# Minibinder edits against a Brachyspira YbaK domain

The target is a YbaK/prolyl-tRNA synthetase associated region from Brachyspira, possibly one domain of a larger protein. Its site spans strands, loops and the edges of helices.

Target sequence: MISEKVLKVLNELGIEHKEFEEKGATKTVEDAAKSLNIEKGQVAKSILLKPVKKDFFMLIASGDKKISSKKTKEYFGCKTNFASAEDTYNLTGFTFGGVCPFGIDERITVLVDKSMKRFDDLYIACGSDSSLAKMSYDEIINKISNIEVDLTE

Starting binder, 89 residues: SEELRRILSDLRSLEKRLIRAALNDEPDEAEQRRLKRLVREVLERVKGEGLVSEEDVESVDRIEESDLYSFIKIMAEGQRRVRAAIAAQ

This is the structural model for those sequences.
Amino acid sequence: MISEKVLKVLNELGIEHKEFEEKGATKTVEDAAKSLNIEKGQVAKSILLKPVKKDFFMLIASGDKKISSKKTKEYFGCKTNFASAEDTYNLTGFTFGGVCPFGIDERITVLVDKSMKRFDDLYIACGSDSSLAKMSYDEIINKISNIEVDLTE
Amino acid sequence: SEELRRILSDLRSLEKRLIRAALNDEPDEAEQRRLKRLVREVLERVKGEGLVSEEDVESVDRIEESDLYSFIKIMAEGQRRVRAAIAAQ
């Protein structure tokens, strides 16, 4: 179930969203793609990254792509780790499967990966393992973050 | 139980190893296969405690060996379930 904090943000921004009755229906990219009968690339994943010399960033990218070690190192100017489950929870209050850019601390910079431009509609977790927000690439850029990157392969 | 605590310790250790490997160490195919085997082995122990299903374990086999981020997520979920089981005792 979407929390009150996340739901408030979705409603304030006018973002279409859906809750699923089955627990875990959107827990993974594969689960979400199956639940909606869509391509995995249309399911966006939100991933916290920790460049060793910088604070945390959140990357939104298509679910069918891998995050590139080479591109992230070039972009951040240093080695980068995925955030641990503990750090993710402590920073956002989300567990994996529900991590989303909605209602997070504004000090976390959100990066929007160009991989998502391939699709008209994207589906993004929104705080639980049984809910998705539906957004176009333009909506993500305009409502979430205008920082475009190319960090996938 | 003491076994649950040992499983939790192993899940945490493997998560840390996977995080280091995923974007920094550029593990070769042999190391990737080894990491996947370790993930499967510890998840079997979690299943042995009744905290994940056979399908959860079998799903590991379908994950590409290079997809270390998926393995990180599985270790994190295993930790959550084991912690909940310890707390329930």
């Amino acid at each position: 179930m979407i929390s009150e904090k996340v739901l408030k943000v979705l409603n304030e921004l006018g973002i279409e969203h859906k809750e699923f009755e089955e627990k875990g229906a959107t827990k993974t990219v594969e689960d979400a793609a199956k639940s909606l009968n869509i391509e995995k690339g249309q399911v966006a994943k939100s991933i916290l990254l920790k460049p060793v010399k910088k604070d945390f960033f959140m990357l939104i990218a298509s679910g069918d792509k891998k995050i590139s070690s080479k591109k992230t190192k070039e972009y951040f100017g240093c080695k980068t780790n995925f955030a641990s489950a503990e750090d993710t929870y402590n920073l956002t209050g989300f567990t994996f499967g529900g991590v989303c850019p909605f209602g997070i601390d504004e000090r976390i910079t959100v990066l929007v990966d160009k991989s998502m431009k391939r699709f008209d509609d994207l589906y993004i977790a929104c705080g639980s393992d049984s809910s998705l927000a539906k957004m176009s690439y333009d909506e993500i850029i305009n409502k979430i973050s205008n920082i475009e990157v190319d960090l996938t392969e | 139980s003491e076994e649950l605590r040992r499983i939790l310790s192993d899940l945490r250790s493997l998560e840390k190893r996977l995080i280091r490997a995923a974007l920094n160490d550029e593990p070769d195919e042999a190391e990737q296969r080894r990491l996947k085997r370790l993930v499967r082995e510890v998840l079997e122990r979690v299943k042995g405690e009744g905290l994940v299903s056979e399908e959860d374990v079998e799903s590991v086999d379908r994950i590409e060996e290079s997809d270390l981020y998926s393995f990180i997520k599985i270790m994190a979920e295993g930790q959550r379930r084991v912690r909940a089981a310890i707390a329930a005792q």

All structures here are model-generated, and the binding effects are predicted from them rather than measured. Each design edits the parent sequence, meaning the best one so far.

## 1. Y69L

Binder Tyr69, in helix 4, packs against target Ile47 and Phe82. With leucine, predicted affinity decreases sharply. No reliable pose emerges, perhaps because leucine cannot fill the ring's space.

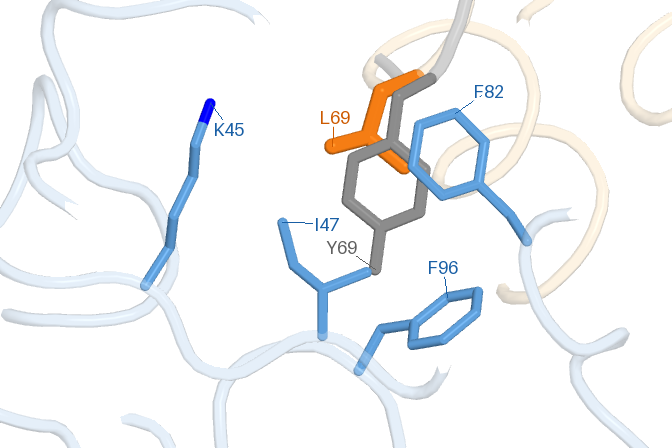
Y69L near target Ile47 and Phe82, with the old side chain gray, the new one orange and target residues blue. These views use one predicted model apiece and draw its polar contacts as dashes; the text counts only contacts that most of the models share.

## 2. E15R + L23Q

Glu15, in binder helix 1, rests on target Ser84 and hydrogen-bonds to the Ala85 backbone. The binder's loop residue Leu23 contacts target Ile67, Thr80, Asn81 and Phe82, and its backbone bonds to Ser69. The modelled interaction gets much weaker, without a dependable pose. Reversing a charge or making a packed residue polar could each be responsible.

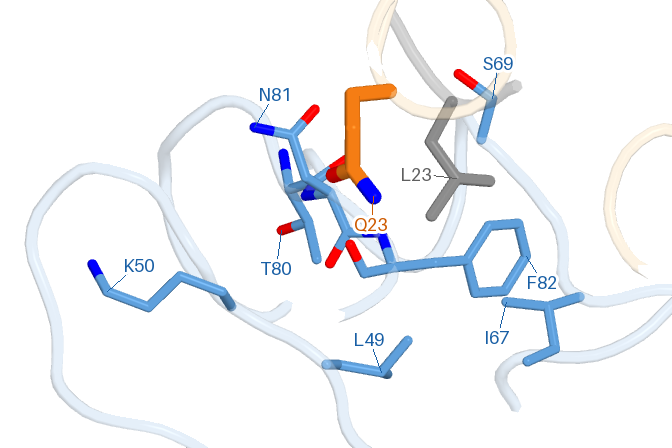
L23Q, overlaid on the parent pose, near target Ile67, Thr80 and Phe82.

## 3. E15I + Y69R

Both the binder's Glu15, by target Ser84 and Ala85, and its Tyr69, on Ile47 and Phe82, are replaced. Predicted affinity decreases, and the binder docks differently. Ile15 grazes target Tyr75 and Ile147, while Arg69 forms a salt bridge with Asp55 and hydrogen-bonds to Thr109 and the Arg107 backbone. Arginine probably suits the original nonpolar patch poorly.

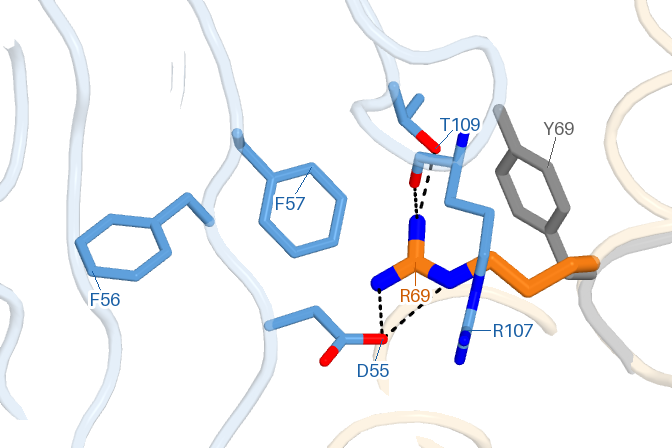
Y69R near target Asp55, Arg107 and Thr109, with the old binder overlaid on the new pose.

## 4. I19L + N24W + K73I

Binder Ile19 in helix 1 packs on target Asn81 and Ser84, and Lys73 in helix 4 on Phe96. The binder's loop residue Asn24 touches target Lys79 and hydrogen-bonds to Asn81 and the Thr80 backbone. Predicted affinity decreases greatly, and placement becomes uncertain. Tryptophan may crowd the strand, but the edits cannot be separated here.

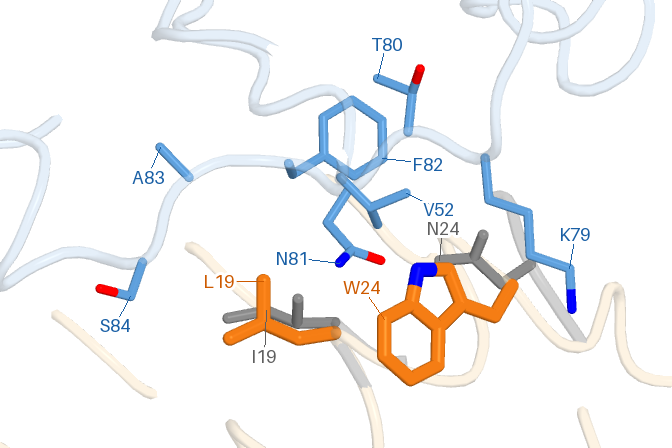
N24W and I19L, overlaid on the parent pose, near target Lys79, Asn81 and Ser84.

## 5. K73I

Binder Lys73, against target Phe96, now changes alone. Predicted affinity is essentially unchanged, and the parent stays. Isoleucine keeps that contact, so the charge seems dispensable, and design 4's loss more likely involves its other edits.

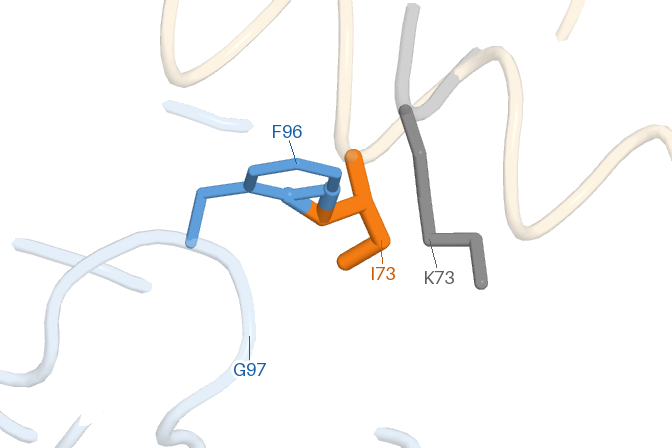
K73I beside target Phe96 and Gly97.

## 6. E15A + L23Q

Binder Glu15 bonds to target Ala85, and Leu23 sits among Ile67, Thr80 and Phe82. The modelled interaction gets far weaker, with no trustworthy pose. The shared L23Q is a suspect in both this and design 2, though each also removes Glu15.

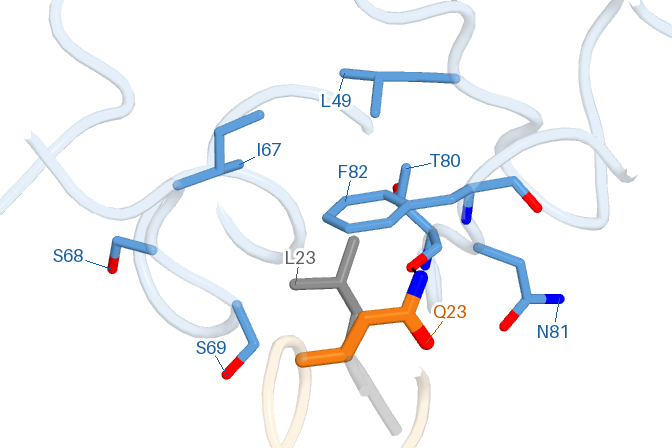
L23Q near target Ile67, Ser69 and Phe82.

## 7. E15L + R81Q

Binder Glu15 meets target Ser84 and Ala85, while Arg81 in helix 4 lies near the like-charged target Lys27. A large decrease in predicted affinity follows, and no clear pose forms. Leucine cannot accept the hydrogen bond from Ala85, which may outweigh any relief from repulsion.

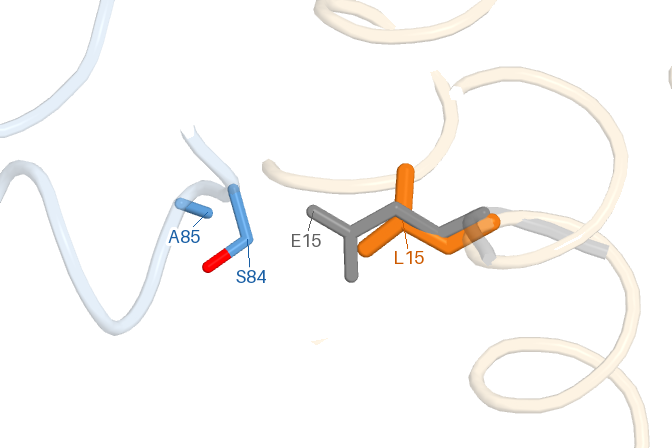
E15L, overlaid on the parent pose, beside target Ser84 and Ala85.

## 8. E15N + N24L

The binder's Glu15 hydrogen-bonds to target Ala85, and its Asn24 to Thr80 and Asn81. The modelled interaction gets much weaker, leaving the pose unresolved. Asparagine may be too short at 15, and leucine has no polar group to offer at 24.

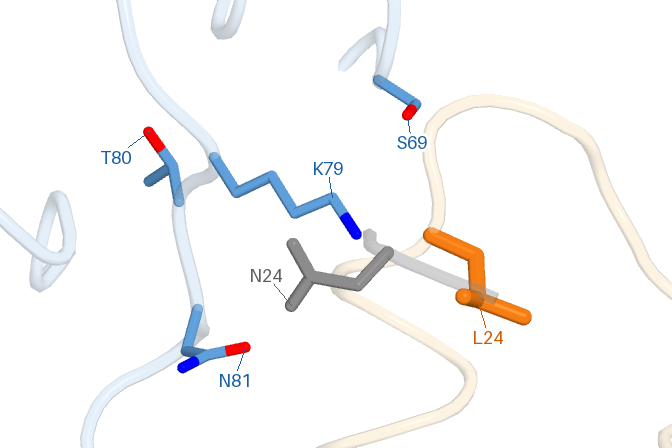
N24L, overlaid on the parent pose, near target Lys79, Thr80 and Asn81.

## 9. A76D

Binder Ala76, in helix 4, lies against target Phe96. Aspartate makes predicted affinity decrease steeply. No convincing pose remains, probably because a larger, charged group fits badly against the ring.

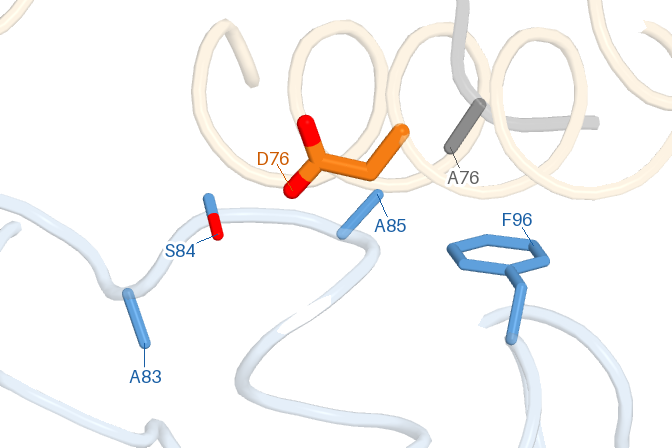
A76D near target Phe96, Ala83 and Ser84.

## 10. K73V

Binder Lys73, which packs on target Phe96, becomes valine. The modelled interaction gets stronger, and this becomes the parent sequence. Val73 keeps the contact, and binder Arg80 now touches target Thr95. Since isoleucine makes no difference, valine's smaller size may matter more than greasiness alone.

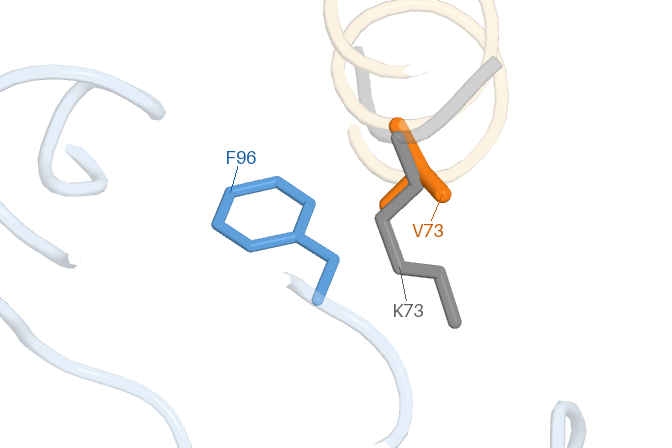
K73V beside target Phe96.

## 11. E3R + N24H

Glu3, in binder helix 1, has no steady target contact. Binder Asn24 touches target Lys79 and hydrogen-bonds to Asn81. Predicted affinity increases, and both edits carry forward.

Arg3 also makes no lasting contact. His24 stays on Lys79 and forms a backbone-to-backbone hydrogen bond with Thr80, while binder Glu26 gains a bond to target Ser69. Binder Arg80 leaves Thr95 and approaches the like-charged Lys27. A better-seated loop is plausible, though neither edit is tested alone.

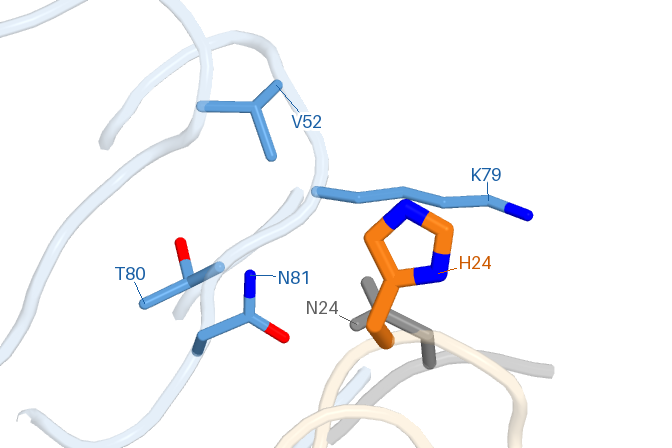
N24H near target Lys79, Thr80 and Asn81.

## 12. D25E

Binder Asp25 sits in the loop without a consistent target contact. With glutamate, the modelled interaction gets weaker. Glu25 finds no partner either, but His24 loses its backbone bond to target Thr80, and Arg80 moves from Lys27. The effect may come indirectly through loop shape.

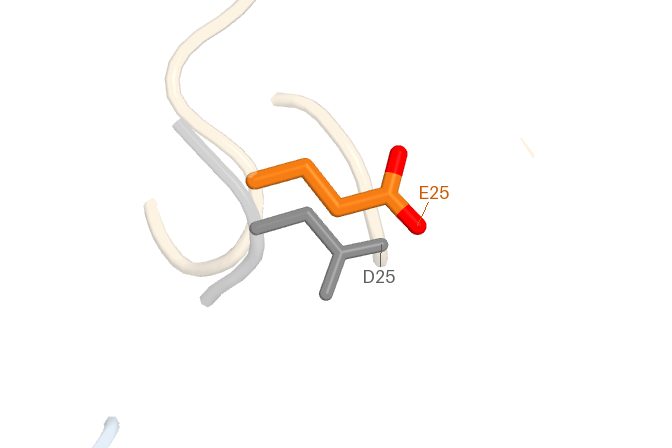
D25E, with no target residue close enough to draw.

## 13. E77L + R81E

In binder helix 4, Glu77 packs and forms a salt bridge with target Lys27, and Arg81 lies nearby. Predicted affinity decreases greatly, and the pose shifts. Neither new residue holds a contact, and Lys27 pairs with binder Glu55 and Asp56 instead. Binder Leu23 trades target Ser69 and Thr80 for Asn81, and His24 loses its backbone bond. Moving the acid from 77 may let the binder slide.

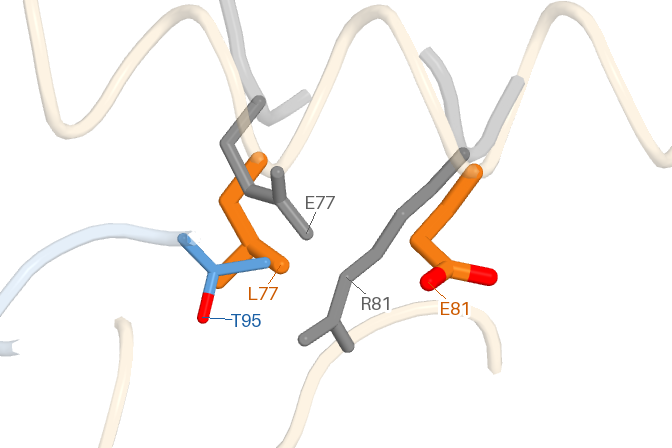
E77L and R81E near target Thr95, with the old binder overlaid on the new pose.

## 14. R12L + S70D + E77D

Binder Arg12 in helix 1 brushes target Glu86. In helix 4, Ser70 has no steady partner and Glu77 pairs with target Lys27. The modelled interaction gets stronger, so all three edits join the parent sequence.

Leu12 and Asp70 make no lasting contacts, while Asp77 keeps the salt bridge. Binder Arg83 now pairs with target Glu86, and Arg80 and Arg81 no longer crowd Lys27. Better charge pairing may explain the gain, despite His24 losing its backbone bond, but no single edit can be credited.

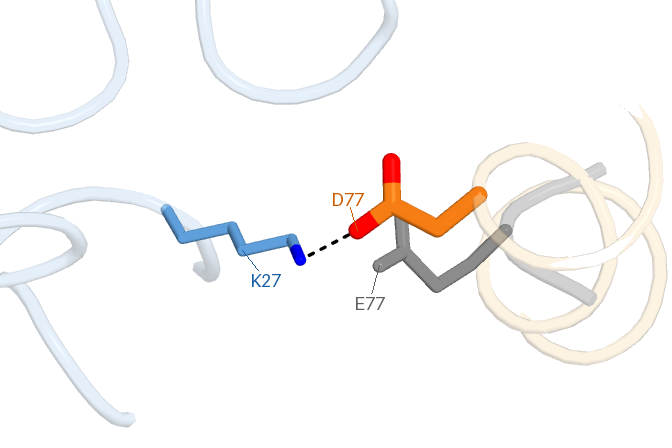
E77D beside target Lys27.

## 15. D77N

Binder Asp77, paired with target Lys27, becomes its neutral counterpart. Predicted affinity decreases. Asn77 holds no contact, binder Glu26 loses target Ser69, and binder Asp70 nears the like-charged Glu30. New packing by Leu23 on Asn81 and Arg80 on Thr95 apparently cannot compensate. Because size barely changes, the charge likely matters.

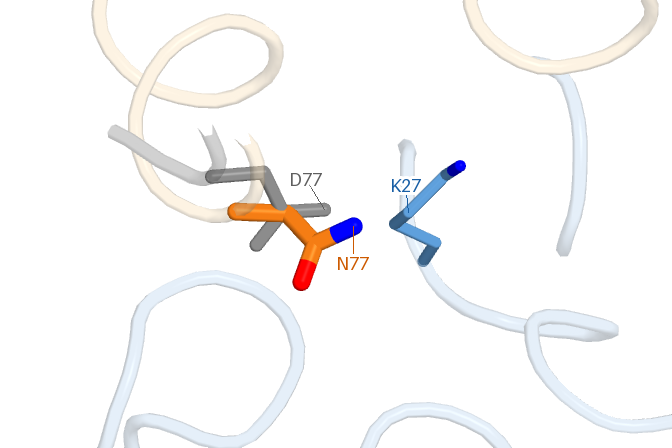
D77N beside target Lys27.

## 16. E64P + Y69L

The binder's loop residue Glu64 has no regular partner, while its Tyr69 packs on target Ile47 and Phe82. The modelled interaction gets far weaker, with a shifted pose. Pro64 skims target Glu30 and Lys40, and Leu69 touches Lys45 and Phe82 but misses Ile47. Binder Glu15 and Ile19 both lose their packing on Ser84. Together with design 1, this suggests that the tyrosine helps position the binder.

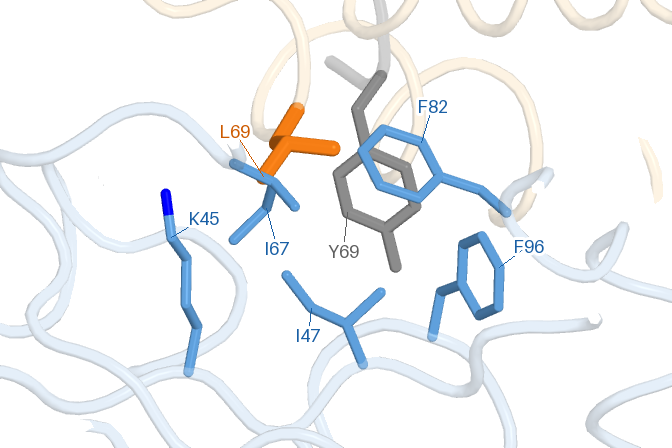
Y69L near target Lys45, Ile47 and Phe82.

## 17. E15N + A76R + R83W

Binder Glu15 bonds to target Ala85, Ala76 rests on Phe96, and Arg83 in helix 4 pairs with Glu86. Predicted affinity decreases drastically, and no pose is credible. Any edit could contribute, though arginine, like aspartate, probably fits poorly in alanine's space.

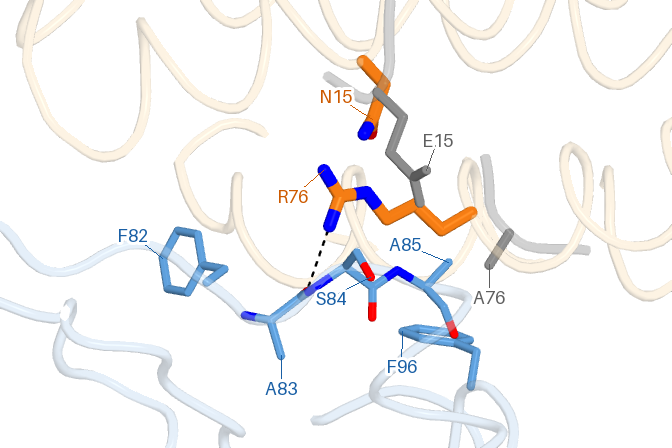
A76R and E15N near target Ser84, Ala85 and Phe96.

## 18. R20I + E26G + D77P

Binder Arg20 in helix 1 grazes target Asn81, Glu26 hydrogen-bonds to Ser69, and Asp77 pairs with Lys27. The modelled interaction gets weaker. None of the replacements keeps a steady contact, although binder Leu23 gains Asn81. The lost polar links are a likely cause, and proline may also strain helix 4.

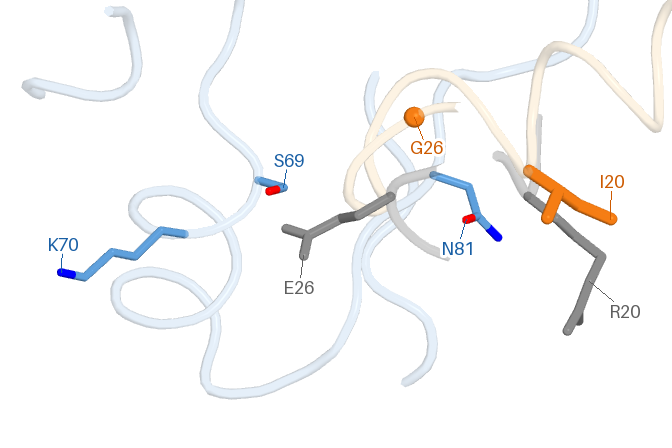
E26G and R20I near target Ser69 and Asn81.

## What the target wants

Design 14 is the best overall, carrying E3R + R12L + N24H + S70D + K73V + E77D. Its predicted affinity is far above the starting binder's, and its interface is modelled with confidence.

Final sequence: SERLRRILSDLLSLEKRLIRAALHDEPDEAEQRRLKRLVREVLERVKGEGLVSEEDVESVDRIEESDLYDFIVIMADGQRRVRAAIAAQ

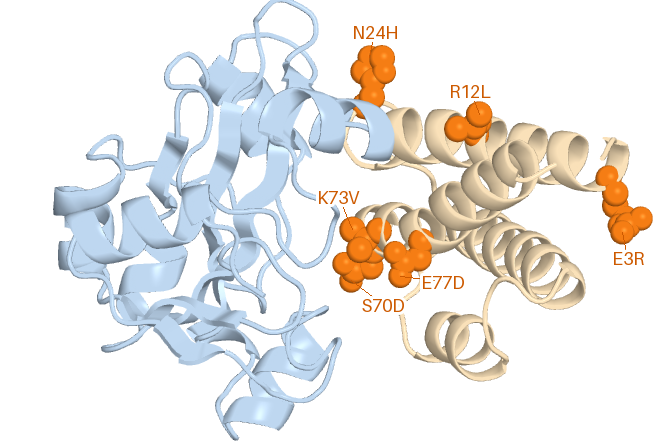
The final complex, with the target pale blue, the binder pale orange and side chains that differ from the start as orange spheres.

The predictions favor nonpolar cover for target Ile47, Phe82 and Phe96. That means an aromatic Tyr69 and compact Val73 and Ala76 on the binder, supported by Ala22, Leu23 and Ile72, with Ile19 against target Asn81 and Ser84.

Around this core, they favor an acid at binder position 77 for target Lys27. The best model also pairs binder Arg83 with Glu86, Asp67 with Lys66 and Glu26 with Ser69, and rests His24 on Lys79. Binder Glu15, bonded to the Ala85 backbone, looks worth keeping, although it is only ever replaced alongside other edits.

The predictions argue against leucine at 69, charge at 76, a neutral residue at 77 and glutamate at 25. Glutamine at 23 and large hydrophobic residues at 24 also look unfavorable, on evidence from combined edits only.